A serine in an Asp-Ser-Leu motif, the kind that typically carries the phosphopantetheine arm in carrier proteins, marked the site on this phosphopantetheine-binding protein from Actinomyces israelii. The binder was an antibody Fv. All structures and outcomes here are model predictions, and experiments might show otherwise.

Target sequence: MKEAEVSELRAHAQKRFDLVGRVTEMLIDGLDLPDDPARVDPDQPLFGRGLELDSLDTLEIVSLIDEEYSVTLEDTPAAFGSINKIVDQLCDRRS

Starting Fv: VH: QVQLQQSGPGLVKPSQTLSLTCGISGDSVSSSLIAWNWLRQSPSRGLEWLGRTQVGFLPTNDYAVSMKSRITINPDTSRNQFSLQLNSVTPEDTAVYYCARTGLIPGSGGKFAIDVWGRGTLVTVSS VL: QSVLTQPPSASGTPGQRVTISCSGSSSNINLRGFNWYQQVPGKPPKLLIYYGNNRPSGVSDRFSGSKSGTSASLAISGLQSEDEADYYCEARIGSLNAIVFGGGTKLTVL

Co-folded model of the target and the binder:
């Protein structure tokens, strides 16, 4: 792998890492969750024994993401599986 | 202006099914950032949430744990309404029943609360 | 044994400040939101405070709220006769996909 390709991959990874951090903080604050944003695993489930979100939290997430990023999240349970699933949509739709 | 119009019988006999309908004007039952609730209020139990339906986004129904075995909430997109059915009623189900909307509060940064209430319907369960 | 406990009544005289408490009954239940509703006799409830301390448009700044942990408080400054009503707190229980109400507080203006 060329040196330029490795550098580009690192820049992309850092950009995503920062976005995951910002989305995590926005959701913890906006949903009034007690969790420490620094301790949230971005792959952990949002529902069930993960963050224990309720059905209204999906509406709040859609509203927060639309307001901040102008992205309409997909109307599927998989789109809300984890913070990383939400961020995948931001990376795909921010073209 | 969103308005909620409730209808249904005011008297129901014990062991029968209580049925109420909430008509919606100024909004759609299938709106994507809205949930539709049924609640009730009585002197002995106060204000009590029964359940809600979310239609326009990730459709789901959620019911109070105490009501799950007896309650059904049904949206009807063609009539722009949603209904409550409560089976096997007893006199303890006598209450004023409300339908209500959970919606985005303007200027709130993504926060939701019950922002529109119907005027209420007294339902008496008696022989 | 309600999840949210409110005093059944409160009172004050015109011009006074009155507070109404709302206490969660279990630290094992994740209570969030904390909304307040005012109910004038013969009318349905009306949203007064949302998410502990926010006022929707059209609600007087005499009403304020706070929350801490599993508890919330409503304050009414400059009490007026039209404030005589029932006041309900409400919170969300994420693990149950449910909301719950306190028992309500009847405010009398003397």

Numbering is sequential along each chain. Binder residues are marked VH or VL, and unmarked residues belong to the target.

The site centered on a helical stretch beginning at Ser55, flanked by loops. In the starting design, the first running best, VH Leu33, Phe57, Leu58 and Phe112 covered a surface running from Leu59 and Val62 to Pro77 and Phe80. VL Arg32 and Arg92 faced an acidic cluster of Asp54, Asp57 and Glu60.

With VL G33N, the predicted association with the target seemed to hold. The CDR-L1 glycine had grazed Asp32, and asparagine only brushed Leu31, Asp32 and Glu60, while VH Lys111 lost its hydrogen bond to the Gly30 backbone. The edit was not kept.

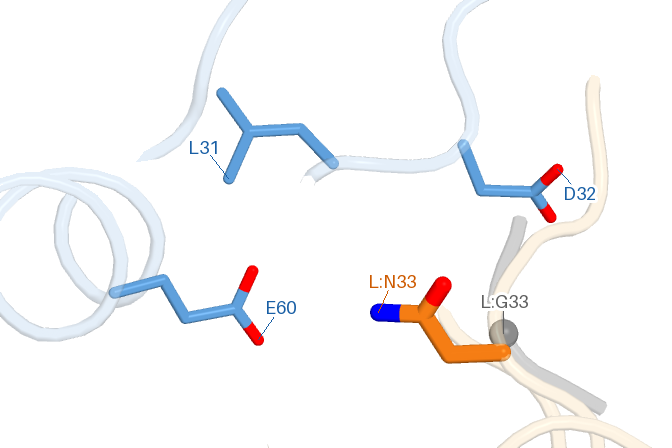
VL G33N beside Leu31, Asp32 and Glu60, with the old side chain gray, the new one orange and target residues blue. Dashes in these pictures mark polar contacts in a single prediction; some don't hold up in repeat predictions, and the text doesn't count them.

Carrying VH S32R, the complex was predicted to be as stable as before. The CDR-H1 serine had skimmed Leu59. Arginine reached on toward Val62, Thr72 and Leu73 but engaged none firmly, and it was set aside.

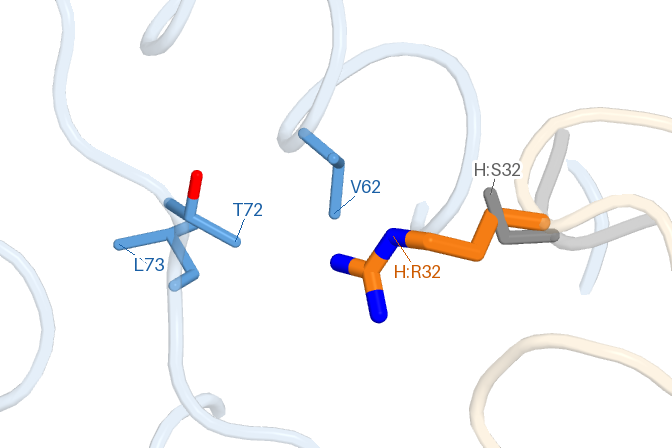
VH S32R with target Val62, Thr72 and Leu73.

When VH S32V, T102E and F112L were combined with VL S95M, the predicted hold on the target became far weaker. No reliable pose emerged, so the new contacts are unknown. VH Thr102 had rested against Leu56 and VH Phe112 against Leu59, Glu60 and Ser63, while both serines were peripheral. A glutamate near the acidic cluster may have been repelled, but no edit was isolated.

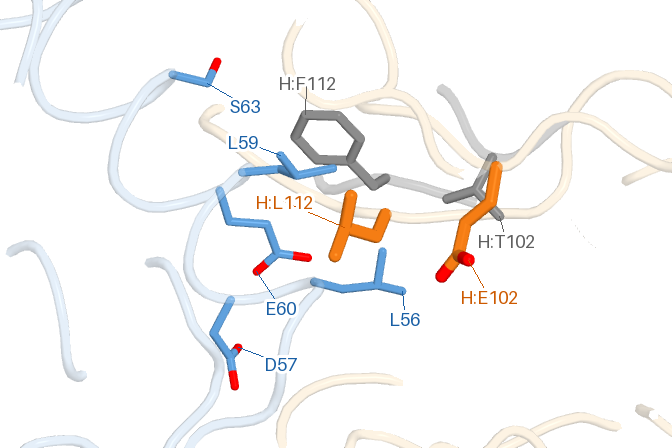
VH F112L and T102E laid onto the earlier design's pose, with Leu56, Asp57, Leu59, Glu60 and Ser63.

With VL R92W included, the binder was expected to underperform the running best. This CDR-L3 arginine had formed salt bridges with Asp54, Asp57 and Glu60 while lying against Leu56. Tryptophan kept only the Leu56 contact, and VL Arg32 also lost Asp54. Bulk apparently could not replace positive charge among these carboxylates.

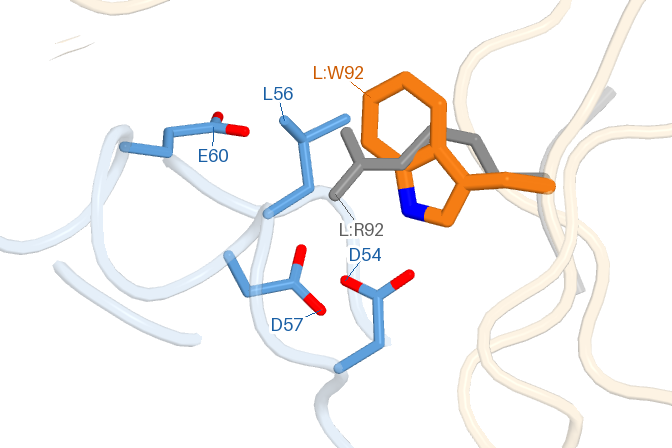
VL R92W with Asp54, Leu56, Asp57 and Glu60.

With VL N97I, the modelled association seemed unchanged. Isoleucine stayed against Asp54 but could not make the asparagine's hydrogen bond to the Ser55 backbone, and the bridge from VL Arg32 to Asp54 went too. Neither bond appeared essential, and the running best stood.

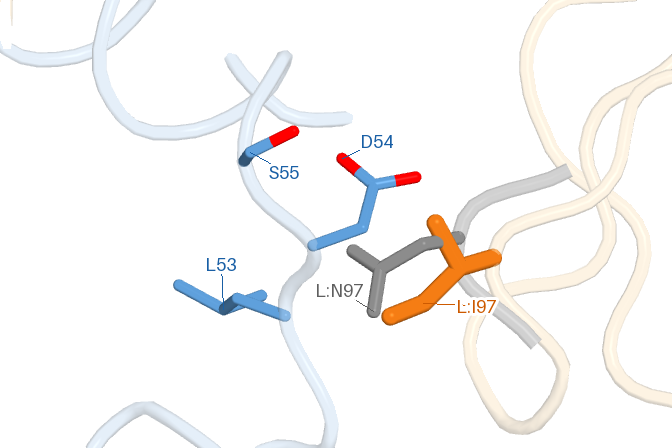
VL N97I with Leu53, Asp54 and Ser55.

Once the binder acquired VH Q54I, the complex was predicted to be more stable. The CDR-H2 glutamine had hydrogen-bonded to Thr58 and touched Leu59, whereas isoleucine settled against Ser55 and Leu59. VH Phe57 shifted from Leu59 to Thr58, VL Asn97 gained a hydrogen bond to Ser55, and VL Arg32 lost Asp54. A branched hydrocarbon probably suited the surface of Leu59 better than a polar amide. This design became the running best.

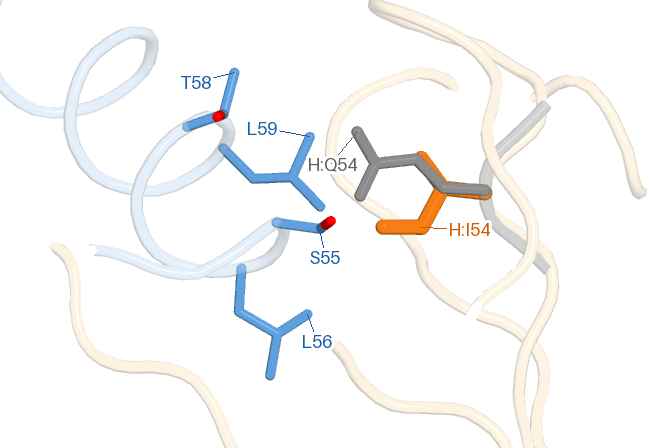
VH Q54I with Ser55, Leu56, Thr58 and Leu59.

When VH S32R, F57L and G109R were added with VL G33N, the target was predicted to be held more tightly. VH Leu57 gave up the phenylalanine's contacts with Glu74 and Phe80, kept Thr58, Val62 and Asp75, and gained Leu59. In CDR-H3, VH Arg109 lay against Glu67, which glycine had only grazed. VL Asn33 made a backbone hydrogen bond with Asp32, while VH Arg32 remained loosely engaged. No single edit could be credited, and all four were carried forward in the new running best.

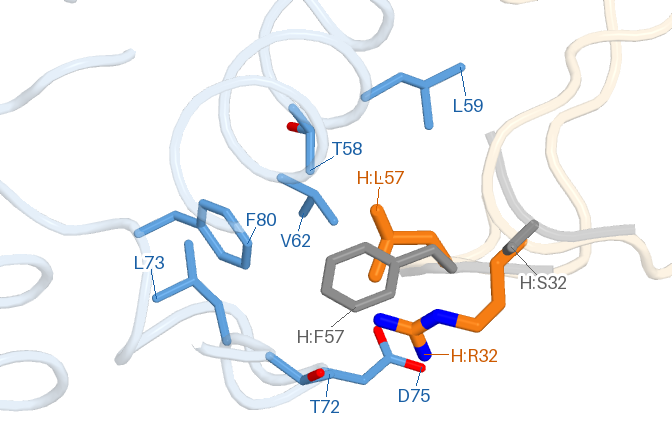
VH F57L and S32R with Thr58, Leu59, Val62, Thr72, Leu73, Asp75 and Phe80.

With VH F112L included, the binder was expected to track the running best closely. Leucine kept Leu59 and Glu60 and traded Ser63 for Leu56, while VH Leu104 took up Ser63. An aromatic ring seemed unnecessary at this CDR-H3 position, though the phenylalanine stayed.

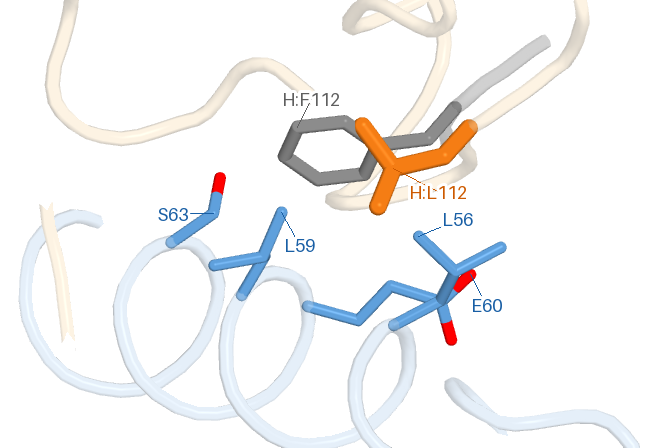
VH F112L with Leu56, Leu59, Glu60 and Ser63.

With the reversion VH L57F, the predicted association seemed to hold. The ring regained Phe80 and let go of Leu59, keeping Thr58, Val62 and Asp75. Either hydrophobic side chain served, so F57L alone probably did not explain the earlier gain. VH Leu57 was retained.

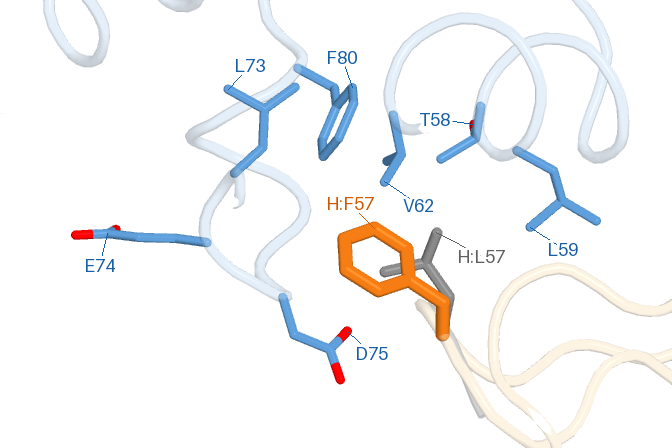
VH L57F with Thr58, Leu59, Val62, Glu74, Asp75 and Phe80.

Given VH G56K, the modelled complex was as stable as before. Like the CDR-H2 glycine, lysine hardly reached Asp75. That aspartate gained a salt bridge with VH Arg32 and lost its backbone hydrogen bond with VH Leu58, perhaps an even trade. The edit was not kept.

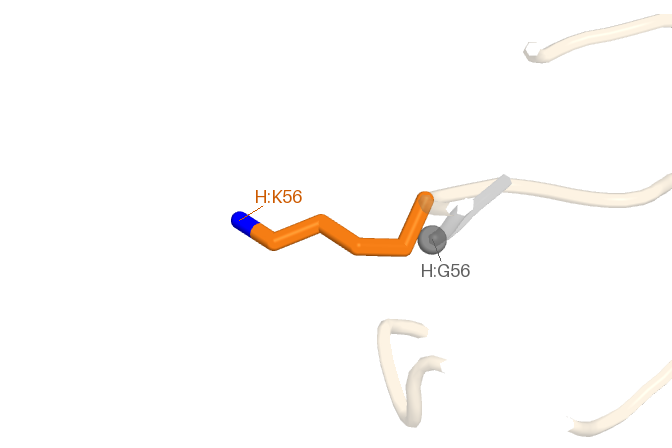
VH G56K, with no target residue close enough to be drawn.

When VH L33F and F112W were combined with VL R32K and S95K, the predicted grip became far weaker. VH Phe33 kept Val62 but traded Leu59 for Ser63, and VH Trp112 matched the old contacts. VL Lys32 kept the Asp57 salt bridge but lost arginine's hold on the Leu31 backbone and Leu33, while VL Lys95 remained peripheral. VH Leu58 also lost Pro77 and its bond to Asp75. Crowding by larger rings and the loss of the guanidinium were both plausible causes.

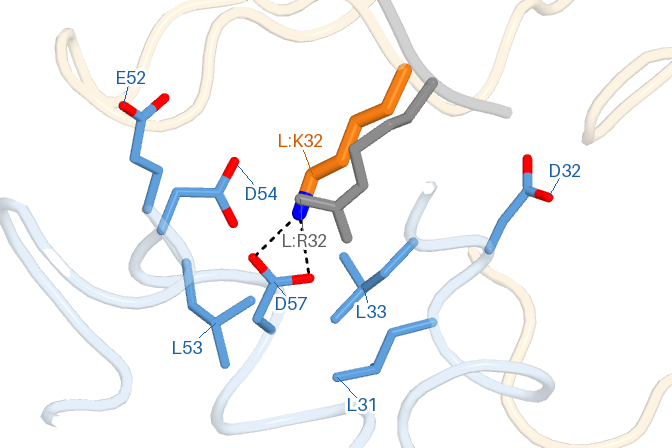
VL R32K with Leu31, Asp32, Leu33, Asp54 and Asp57.

With VH L57N and F112L plus VL R92K and S95Y, the binder was expected to fall short of the running best. VH Asn57 kept only Leu59, and neighboring VH Leu58 lost Thr58, Phe80 and its bond to Asp75. VL Lys92 bridged Asp54 and Asp57 but missed Glu60 and Leu56, while VL Tyr95 merely brushed Glu52. Since F112L had been tolerated alone, the polar VH Asn57 and shorter VL Lys92 were likelier causes.

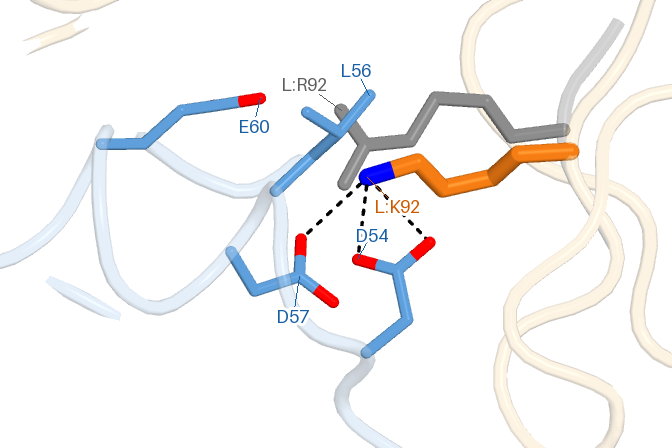
VL R92K with Asp54, Leu56, Asp57 and Glu60.

With the reversion VL N33G, the computed association seemed unchanged. The backbone hydrogen bond with Asp32 disappeared, while VH Thr102 regained Leu56 and VH Lys111 regained Gly30. The asparagine stayed, although it had made little difference in either background.

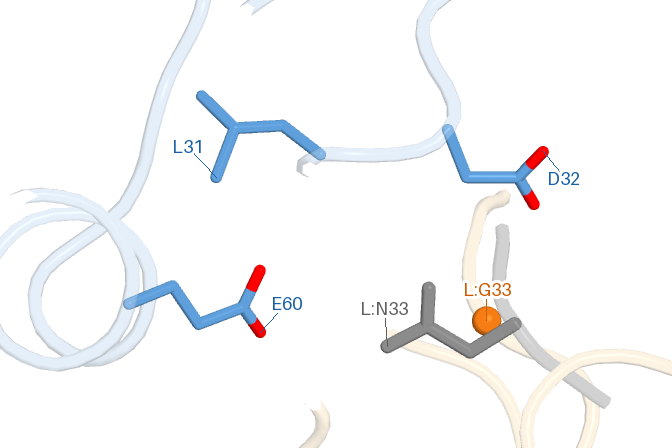
VL N33G with Leu31, Asp32 and Glu60.

Once the binder acquired VH I34A and R52Y with VL Y51N and R92M, the complex was predicted to be less stable. VH Tyr52 lost arginine's hydrogen bond to Ser55, VL Asn51 lost tyrosine's to Glu60, and VL Met92 kept Leu56 without any salt bridges. VH Ala34 remained marginal, while VH Leu33 came away from Leu59 and Val62. The result fitted a need for charge at VL position 92 without isolating it.

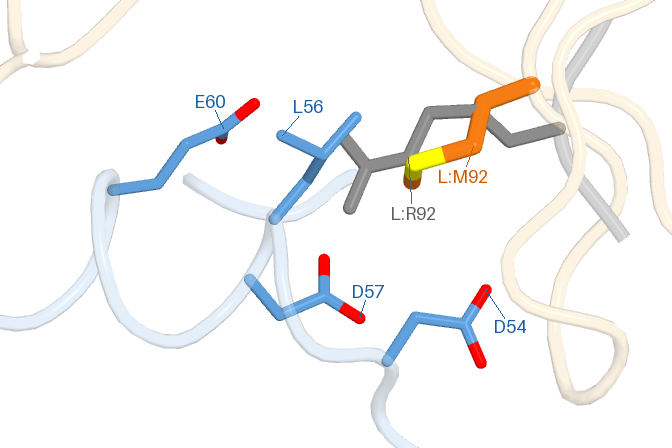
VL R92M with Asp54, Leu56, Asp57 and Glu60.

Under VH I54D, the target was predicted to be held more weakly. Isoleucine had fitted against Ser55 and Leu59, but aspartate only grazed Leu59, and VH Leu58 lost its bond to Asp75. New salt bridges elsewhere did not compensate. A short, charged side chain probably made a poor cover for this nonpolar spot on an acidic target.

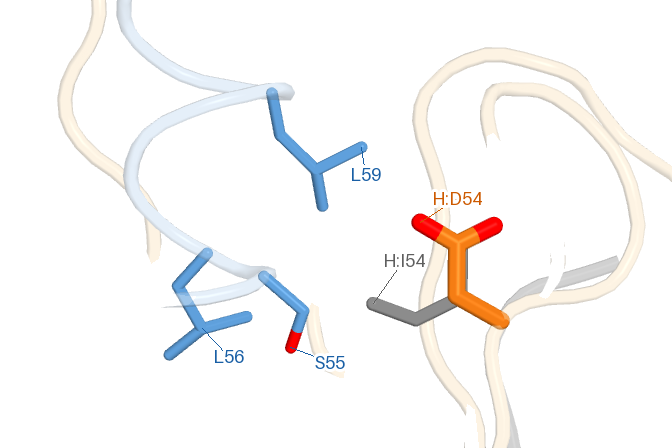
VH I54D with Ser55, Leu56 and Leu59.

With VL R32I included, the binder was expected to trail the running best. The CDR-L1 arginine had hydrogen-bonded to the Leu31 backbone, lain along Leu33 and paired with Asp57. Isoleucine made no lasting contact, presumably lacking both the reach and the charge.

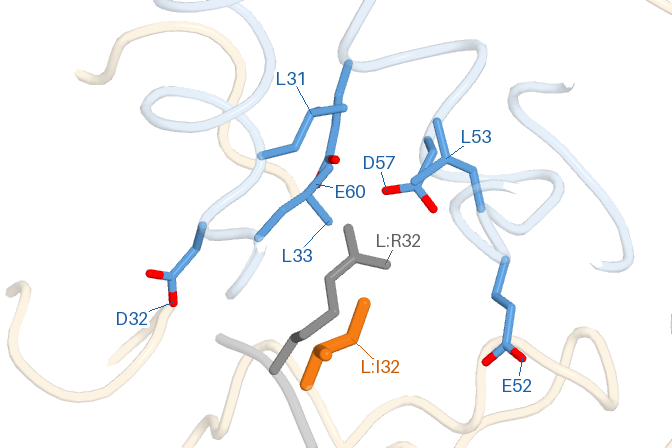
VL R32I with Leu31, Asp32, Leu33, Asp57 and Glu60.

With VH I34W, I54A, L58M and F112R, the predicted association seemed to deteriorate sharply. VH Leu58 had spanned Thr58, Asp75, Thr76, Pro77 and Phe80, but methionine kept only Pro77. VH Ala54 and Trp34 scarcely met Leu59, and VH Leu33 lost Leu59 and Val62. VH Arg112 added hydrogen bonds to Ser63 and the Leu59 backbone. The widespread loss of nonpolar contact probably outweighed them, though no edit could be singled out.

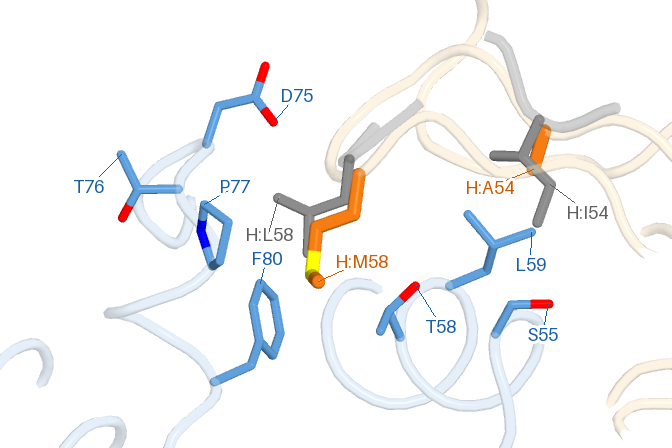
VH L58M and I54A with Ser55, Thr58, Leu59, Asp75, Thr76, Pro77 and Phe80.

The best design overall carried VH S32R, Q54I, F57L and G109R with VL G33N. It was predicted to bind far better than the start, with moderate confidence in the modelled interface.

Final Fv: VH: QVQLQQSGPGLVKPSQTLSLTCGISGDSVSSRLIAWNWLRQSPSRGLEWLGRTIVGLLPTNDYAVSMKSRITINPDTSRNQFSLQLNSVTPEDTAVYYCARTGLIPGSRGKFAIDVWGRGTLVTVSS VL: QSVLTQPPSASGTPGQRVTISCSGSSSNINLRNFNWYQQVPGKPPKLLIYYGNNRPSGVSDRFSGSKSGTSASLAISGLQSEDEADYYCEARIGSLNAIVFGGGTKLTVL

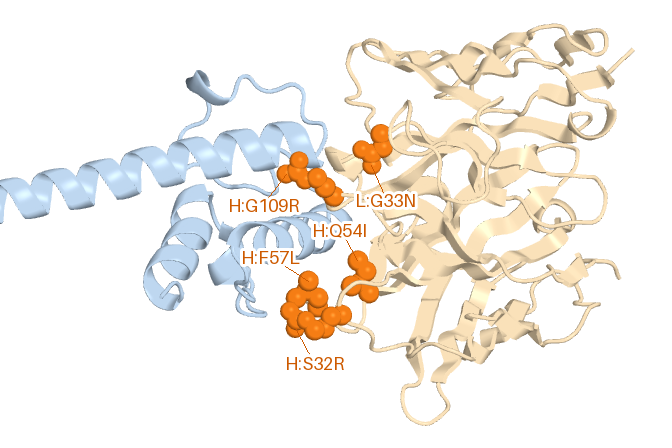
The whole final complex, with the target pale blue, the binder pale orange and side chains that differ from the start as orange spheres.

The predictions favored a binder that covered the surface around Leu59, Val62 and Phe80 with nonpolar side chains and met the acidic cluster with arginines. The clearest preferences were isoleucine at VH 54 and arginine at VL 32 and 92, each supported by single edits. Leucine or phenylalanine served at VH 57 and 112. VH Leu33, Arg52 and Leu58 and VL Tyr51 looked worth preserving, and VH Arg109 beside Glu67 looked promising, but all were changed only in combinations. VH 32 and 56 and VL 33 and 97 tolerated the single edits tried.

The predictions disfavored aspartate at VH 54 and uncharged replacements for either VL arginine. Less certainly, they argued against lysine in place of those arginines, glutamate at VH 102, and polar or charged side chains at VH 57 and 112.